# Nanobody designs against a four-helix bundle copper-binding protein

Target, a four-helix bundle copper-binding protein from the Terrabacteria group: MSVTAKMLATRPVAVGQADREALVSCLDQVLECAQACTVCADACLAEEQVAELRRCIRTDLNCADVCHATARVLSRFTGEDADLVRDVLETCATVCLACGAECERHASMHEHCAVCAEACRNCADACQALLATLA

Starting nanobody, numbered sequentially rather than by an antibody scheme: QVKLEESGGGLVQAGRSLRLSCAASEHIRHYLYVGWFRQAPGKERESVAVIHVVRGRTSYADSVKGRFTISRDNAKKTLYLQMNSLKPEDTAVYYCAAFPPDDEENGSWGQGTQVTVSS

Every structure and binding outcome here comes from computation, not experiment.

Design 1. Together, p.His30Phe, p.Asp103Tyr and p.Glu105Tyr are predicted to boost binding over the starting nanobody. In CDR1, His30 lies against target Arg121 and hydrogen-bonds to Asp125, whereas Phe30 covers target Leu97, Gly100, Ala101, Glu104, Ala117 and Arg121. The small residues in this helical patch plausibly leave room for a nonpolar ring. In CDR3, Tyr105 gains packing and a hydrogen bond with target Arg105, while position 103 still has no steady partner. Binder Arg29 loses its salt bridge to target Asp125. All three changes carry forward, sharing the credit.

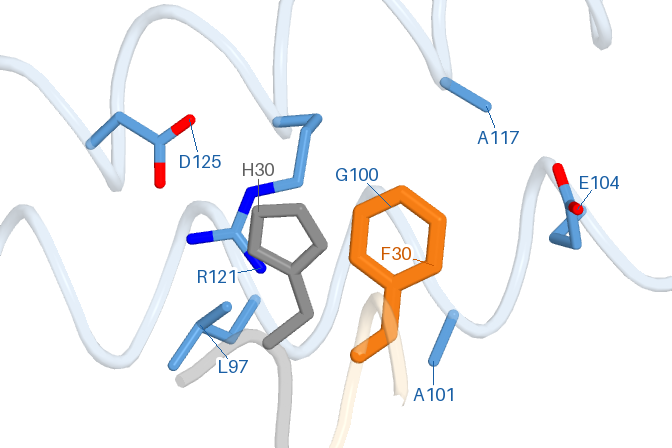
The p.His30Phe site, with the old side chain gray, the new one orange, and target residues including Leu97, Arg121 and Asp125 blue. These views use one predicted model apiece and draw its polar contacts as dashes; a bond that most other predictions lack is treated as absent in the text.

Design 2. Adding p.Leu32Val, p.Arg55Ser and p.Asn106Gly is predicted to stabilize the complex, giving a new running best. In CDR1, Leu32 meets only target Thr94, but Val32 also reaches Leu97 and Ala98, suggesting that a compact side chain seats better. In CDR2, Ser55 only grazes target Glu90, where the arginine packs. Binder position 106 makes no steady contact either way. Binder His52 gains packing and a hydrogen bond with target Thr94, and binder Pro101 leaves target Leu97. No single change is isolated.

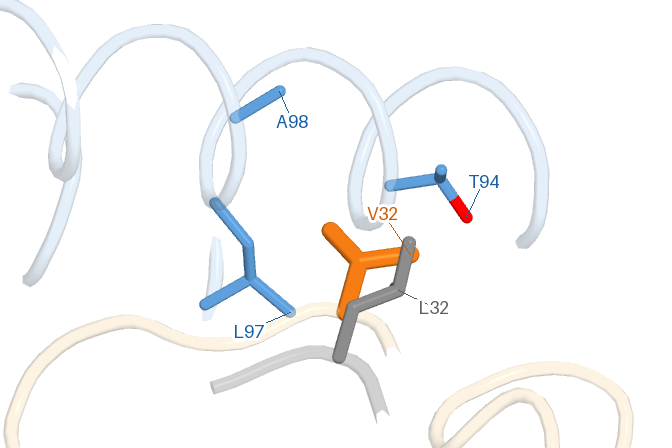
The p.Leu32Val site with target Thr94, Leu97 and Ala98.

Design 3. The change p.Tyr105Pro is predicted to diminish binding relative to the running best. Tyr105 rests against target Arg55 and Arg105, with a backbone hydrogen bond to the latter. Proline keeps none of this, perhaps because it lacks the broad ring and constrains the loop.

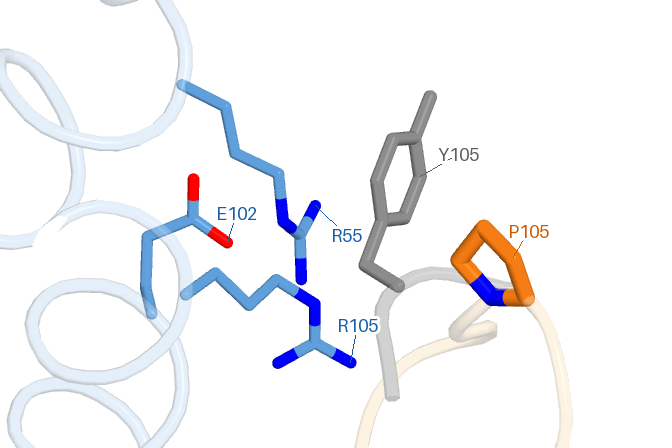
The p.Tyr105Pro site with target Arg55, Glu102 and Arg105.

Design 4. In CDR3, p.Asp102Met is predicted to destabilize the complex greatly. The aspartate only brushes target Arg55, while methionine packs against it and binder Tyr105 gains a hydrogen bond to it. These added contacts do not explain the result, though losing a negative charge near the arginine may matter.

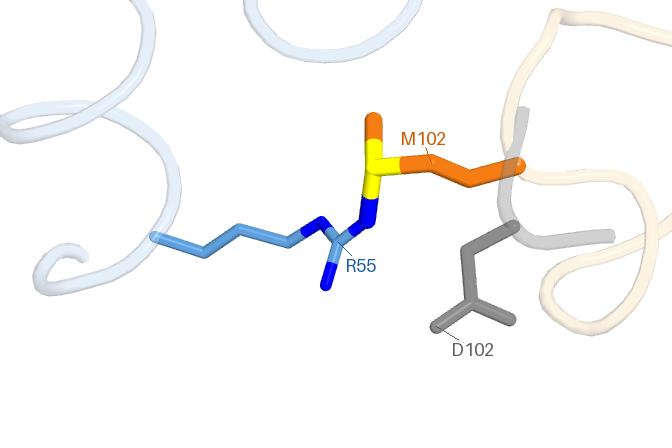
The p.Asp102Met site with target Arg55.

Design 5. With p.Phe30Leu, binding is predicted to diminish sharply. The nanobody can no longer be placed reliably, so its new contacts are unknown. Leucine is also nonpolar, which suggests that the patch between target Leu97 and Arg121 needs phenylalanine's flat shape as well as its hydrophobicity.

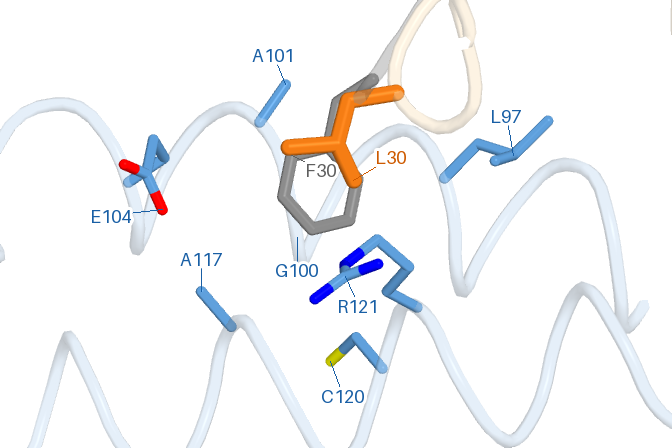
The p.Phe30Leu site with target Leu97, Gly100, Ala117 and Arg121.

Design 6. The CDR1 change p.Arg29Phe is predicted to destabilize the complex severely, leaving no dependable binding geometry. In the running best, Arg29 forms salt bridges with target Glu104 and Glu118 and a backbone hydrogen bond with Arg121. An uncharged ring cannot pair with those glutamates, a likely cause of the loss.

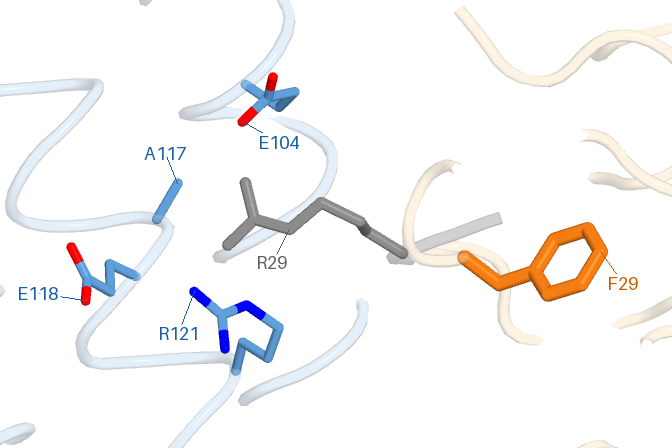
The p.Arg29Phe site with target Glu104, Glu118 and Arg121.

Design 7. Introducing p.Val32His is predicted to diminish binding greatly. Valine fits against target Thr94, Leu97 and Ala98, whereas the histidine design has no reliable placement. A larger, more polar ring probably suits this mostly nonpolar spot poorly.

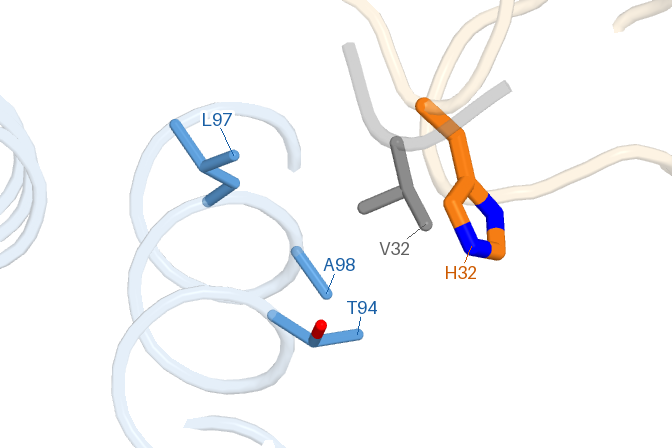
The p.Val32His site with target Thr94, Leu97 and Ala98.

Design 8. Combined, p.Phe30Trp, p.Tyr31Phe and p.Pro101Glu are predicted to destabilize the complex strongly. Trp30 keeps most of the phenylalanine's contacts but loses target Leu97, which either ring at binder position 31 only skims. Glu101 trades proline's contact with target Ala98 for a salt bridge to target Arg55, and binder Tyr105 gains a hydrogen bond to target Glu102. Tryptophan's bulk or a looser CDR3 may outweigh these gains, but the effects cannot be separated.

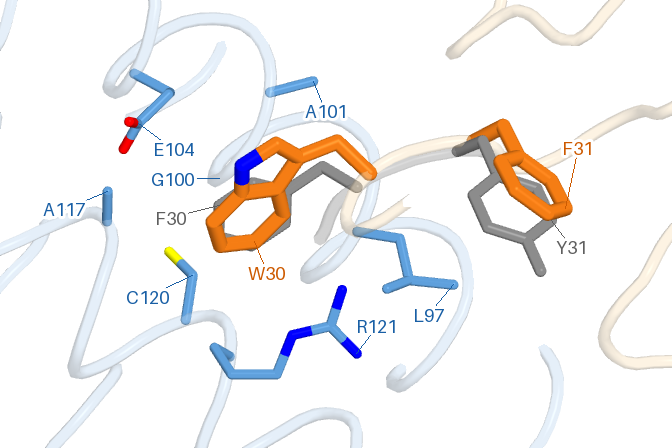
The p.Phe30Trp and p.Tyr31Phe sites with target Leu97, Ala101, Ala117 and Arg121.

Design 9. The changes p.Arg29Thr, p.Val53Ile and p.Pro101Trp are predicted to diminish binding steeply. Thr29 retains the backbone hydrogen bond to target Arg121 but neither salt bridge. Ile53 loses valine's faint contact with target Leu97, and Trp101 meets target Ala98 as proline does. The missing charge is the likeliest cause, in line with design 6.

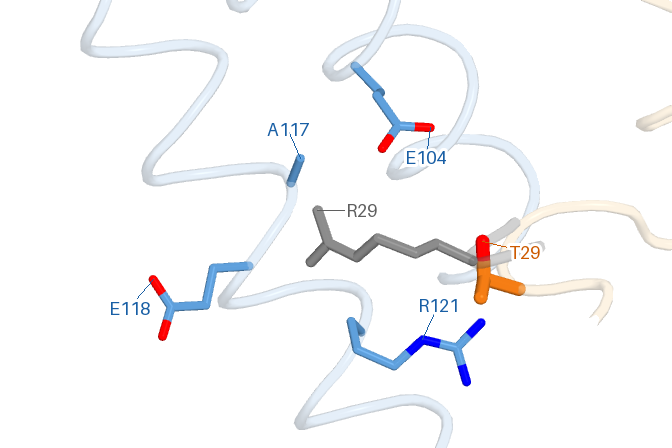
The p.Arg29Thr site with target Glu104, Glu118 and Arg121.

Design 10. Applying p.Arg29Ser, p.Val32Leu and p.Tyr105Glu is predicted to destabilize the complex greatly. Ser29 loses the salt bridges and hardly reaches target Arg121. Leu32 only grazes target Thr94 and Leu97, and Glu105 keeps just a faint contact with target Arg105. Binder His52 also lets go of target Thr94, although binder Pro101 regains target Leu97. Any of these losses could contribute.

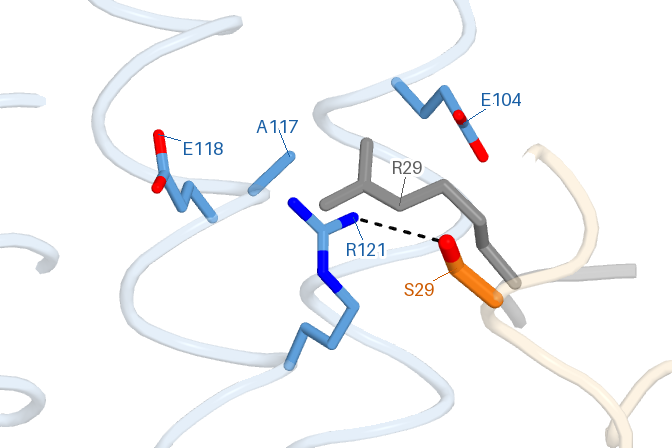
The p.Arg29Ser site with target Glu104, Glu118 and Arg121.

Design 11. With p.Phe30Lys, p.Val54Leu and p.Tyr105Phe, binding is predicted to diminish drastically, and no trustworthy arrangement emerges. Lysine puts a charge where Phe30 covers a largely nonpolar patch, making it a plausible cause. Leucine might also crowd target Glu90 and Ala93, where Val54 of CDR2 sits, while position 105 loses only a hydroxyl.

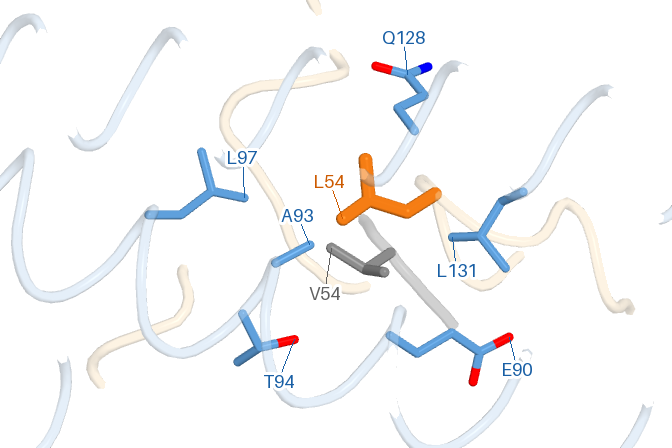
The p.Val54Leu site with target Glu90, Ala93, Thr94 and Leu97.

Design 12. Alone, p.Tyr105Phe is predicted to leave binding about the same, and the running best keeps tyrosine. Phenylalanine preserves both the packing against target Arg55 and Arg105 and the backbone hydrogen bond. The hydroxyl therefore seems dispensable, which points to the other two changes as the trouble in design 11.

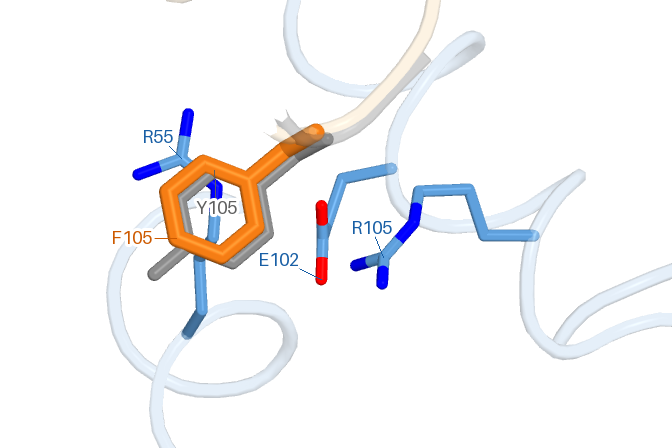
The p.Tyr105Phe site with target Arg55, Glu102 and Arg105.

Design 13. The reversion p.Phe30His is predicted to destabilize the complex severely. The broad contact from target Leu97 to Arg121 gives way to an uncertain placement. Histidine is flat but smaller and more polar, so aromaticity alone appears insufficient. This supports a role for Phe30 in the gain of design 1.

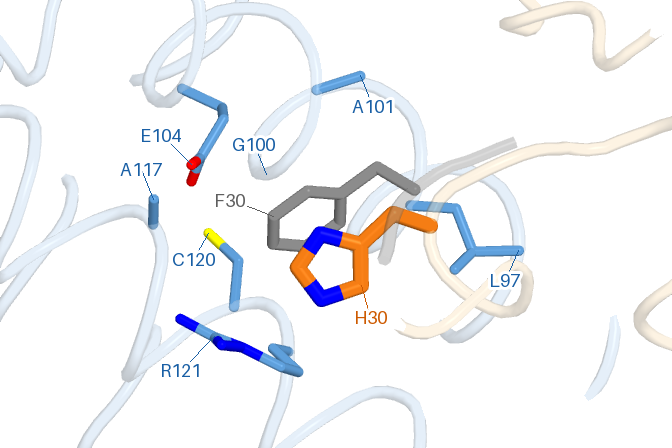
The p.Phe30His site with target Leu97, Gly100, Ala117 and Arg121.

Design 14. Jointly, p.Val32Pro, p.Asp102Val and p.Tyr105Asn are predicted to diminish binding greatly. The model is too uncertain to show contacts. Proline may distort CDR1 beside target Thr94, valine removes a charge near target Arg55, and asparagine lacks the ring that lies against target Arg55 and Arg105.

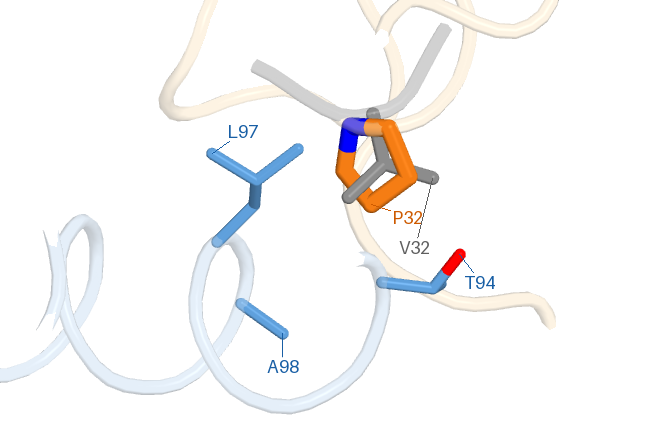
The p.Val32Pro site with target Thr94, Leu97 and Ala98.

Design 15. In CDR3, p.Pro100Ile is predicted to boost binding, and it joins the running best. Proline brushes target Ala101, while isoleucine lightly touches Leu97 and Ala98 as well. Binder Tyr103 gains a hydrogen bond to target Glu102, and binder Pro101 loses its packing against target Ala98. Since isoleucine's own contacts are slight, the benefit may come from the loop settling differently.

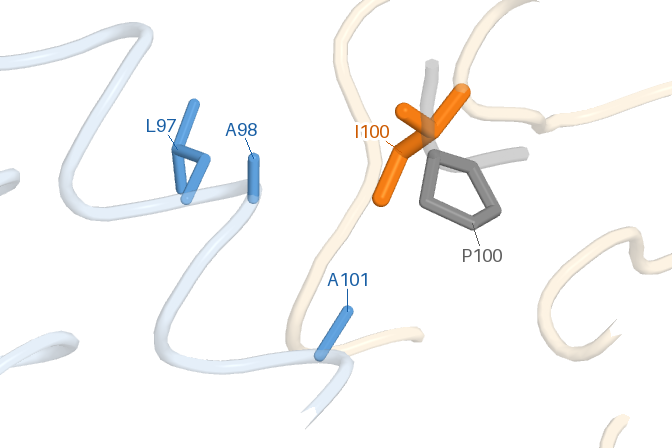
The p.Pro100Ile site with target Leu97, Ala98 and Ala101.

Design 16. Adding p.Arg29Leu, p.Ser55Tyr and p.Tyr105Phe is predicted to destabilize the complex strongly. Leu29 keeps the backbone hydrogen bond to target Arg121 but forfeits both salt bridges. Unlike serine, Tyr55 packs against target Glu90 and hydrogen-bonds to Thr91. Phe105 holds target Arg105 but loses target Arg55. The lost charge at binder position 29 again seems the likeliest cause.

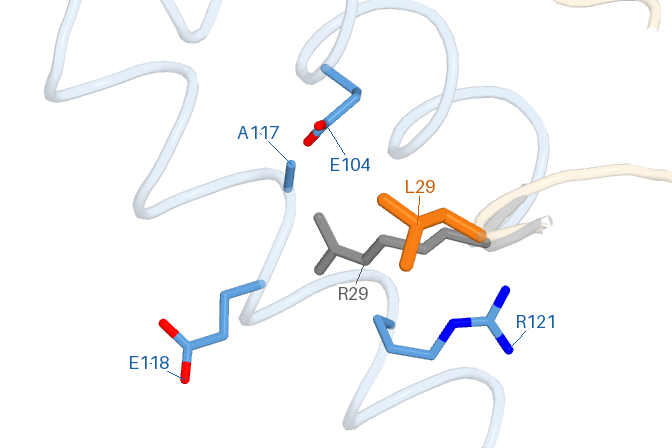
The p.Arg29Leu site with target Glu104, Glu118 and Arg121.

Design 17. The changes p.Ser55Phe, p.Tyr103Phe and p.Tyr105Asn are predicted to diminish binding. Phe55 adds packing against target Glu90 and Thr91. However, Phe103 loses tyrosine's contact with target Arg55 and hydrogen bond to Glu102, and Asn105 leaves target Arg105 and scarcely reaches Arg55. These losses apparently outweigh the gains, which also include binder Ile100 packing against target Ala101 and binder Asp102 forming a salt bridge with target Arg55.

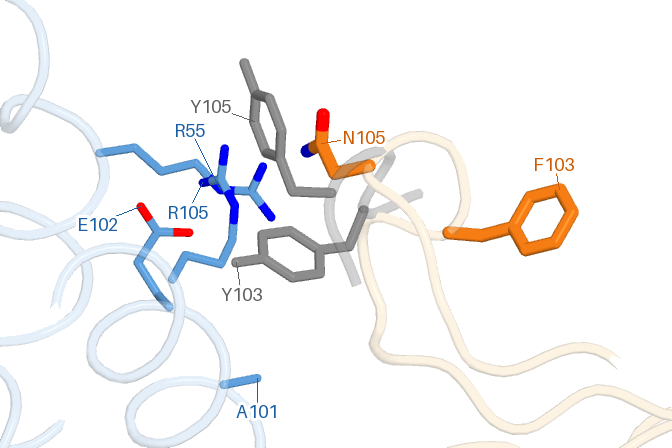
The p.Tyr103Phe and p.Tyr105Asn sites with target Arg55, Ala101, Glu102 and Arg105.

The overall best is design 15, which has a confidently modelled interface and is predicted to bind far better than the start. It carries p.His30Phe, p.Leu32Val, p.Arg55Ser, p.Pro100Ile, p.Asp103Tyr, p.Glu105Tyr and p.Asn106Gly.

Final sequence: QVKLEESGGGLVQAGRSLRLSCAASEHIRFYVYVGWFRQAPGKERESVAVIHVVSGRTSYADSVKGRFTISRDNAKKTLYLQMNSLKPEDTAVYYCAAFIPDYEYGGSWGQGTQVTVSS

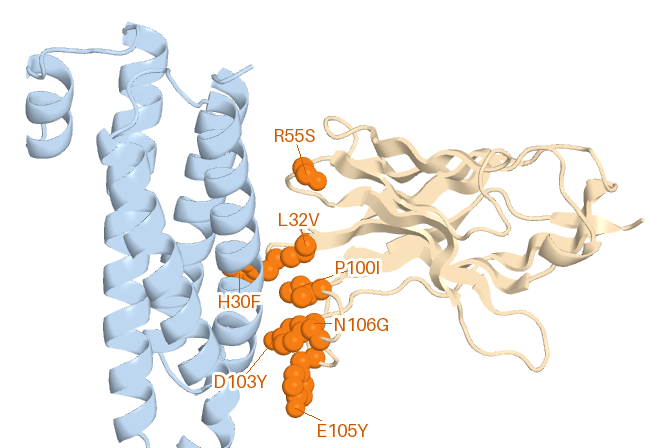
The whole final complex, with the target pale blue, the binder pale orange and side chains that differ from the start as orange spheres.

The predictions favor a binder anchored by CDR1: a positive Arg29 between target Glu104 and Glu118, Phe30 on the patch around target Gly100 and Ala117, and a compact Val32 at target Thr94. In CDR2, His52 hydrogen-bonds to target Thr94, Val54 rests on target Glu90 and Ala93, and Arg57 pairs with that glutamate, though none is tested alone. In CDR3, the predictions favor Ile100, an acidic Asp102, Tyr103 reaching target Glu102, and an aromatic ring at position 105 against target Arg55 and Arg105. They disfavor uncharged residues at binder position 29, every tested alternative to Phe30, bulkier side chains at 32, methionine at 102 and proline at 105.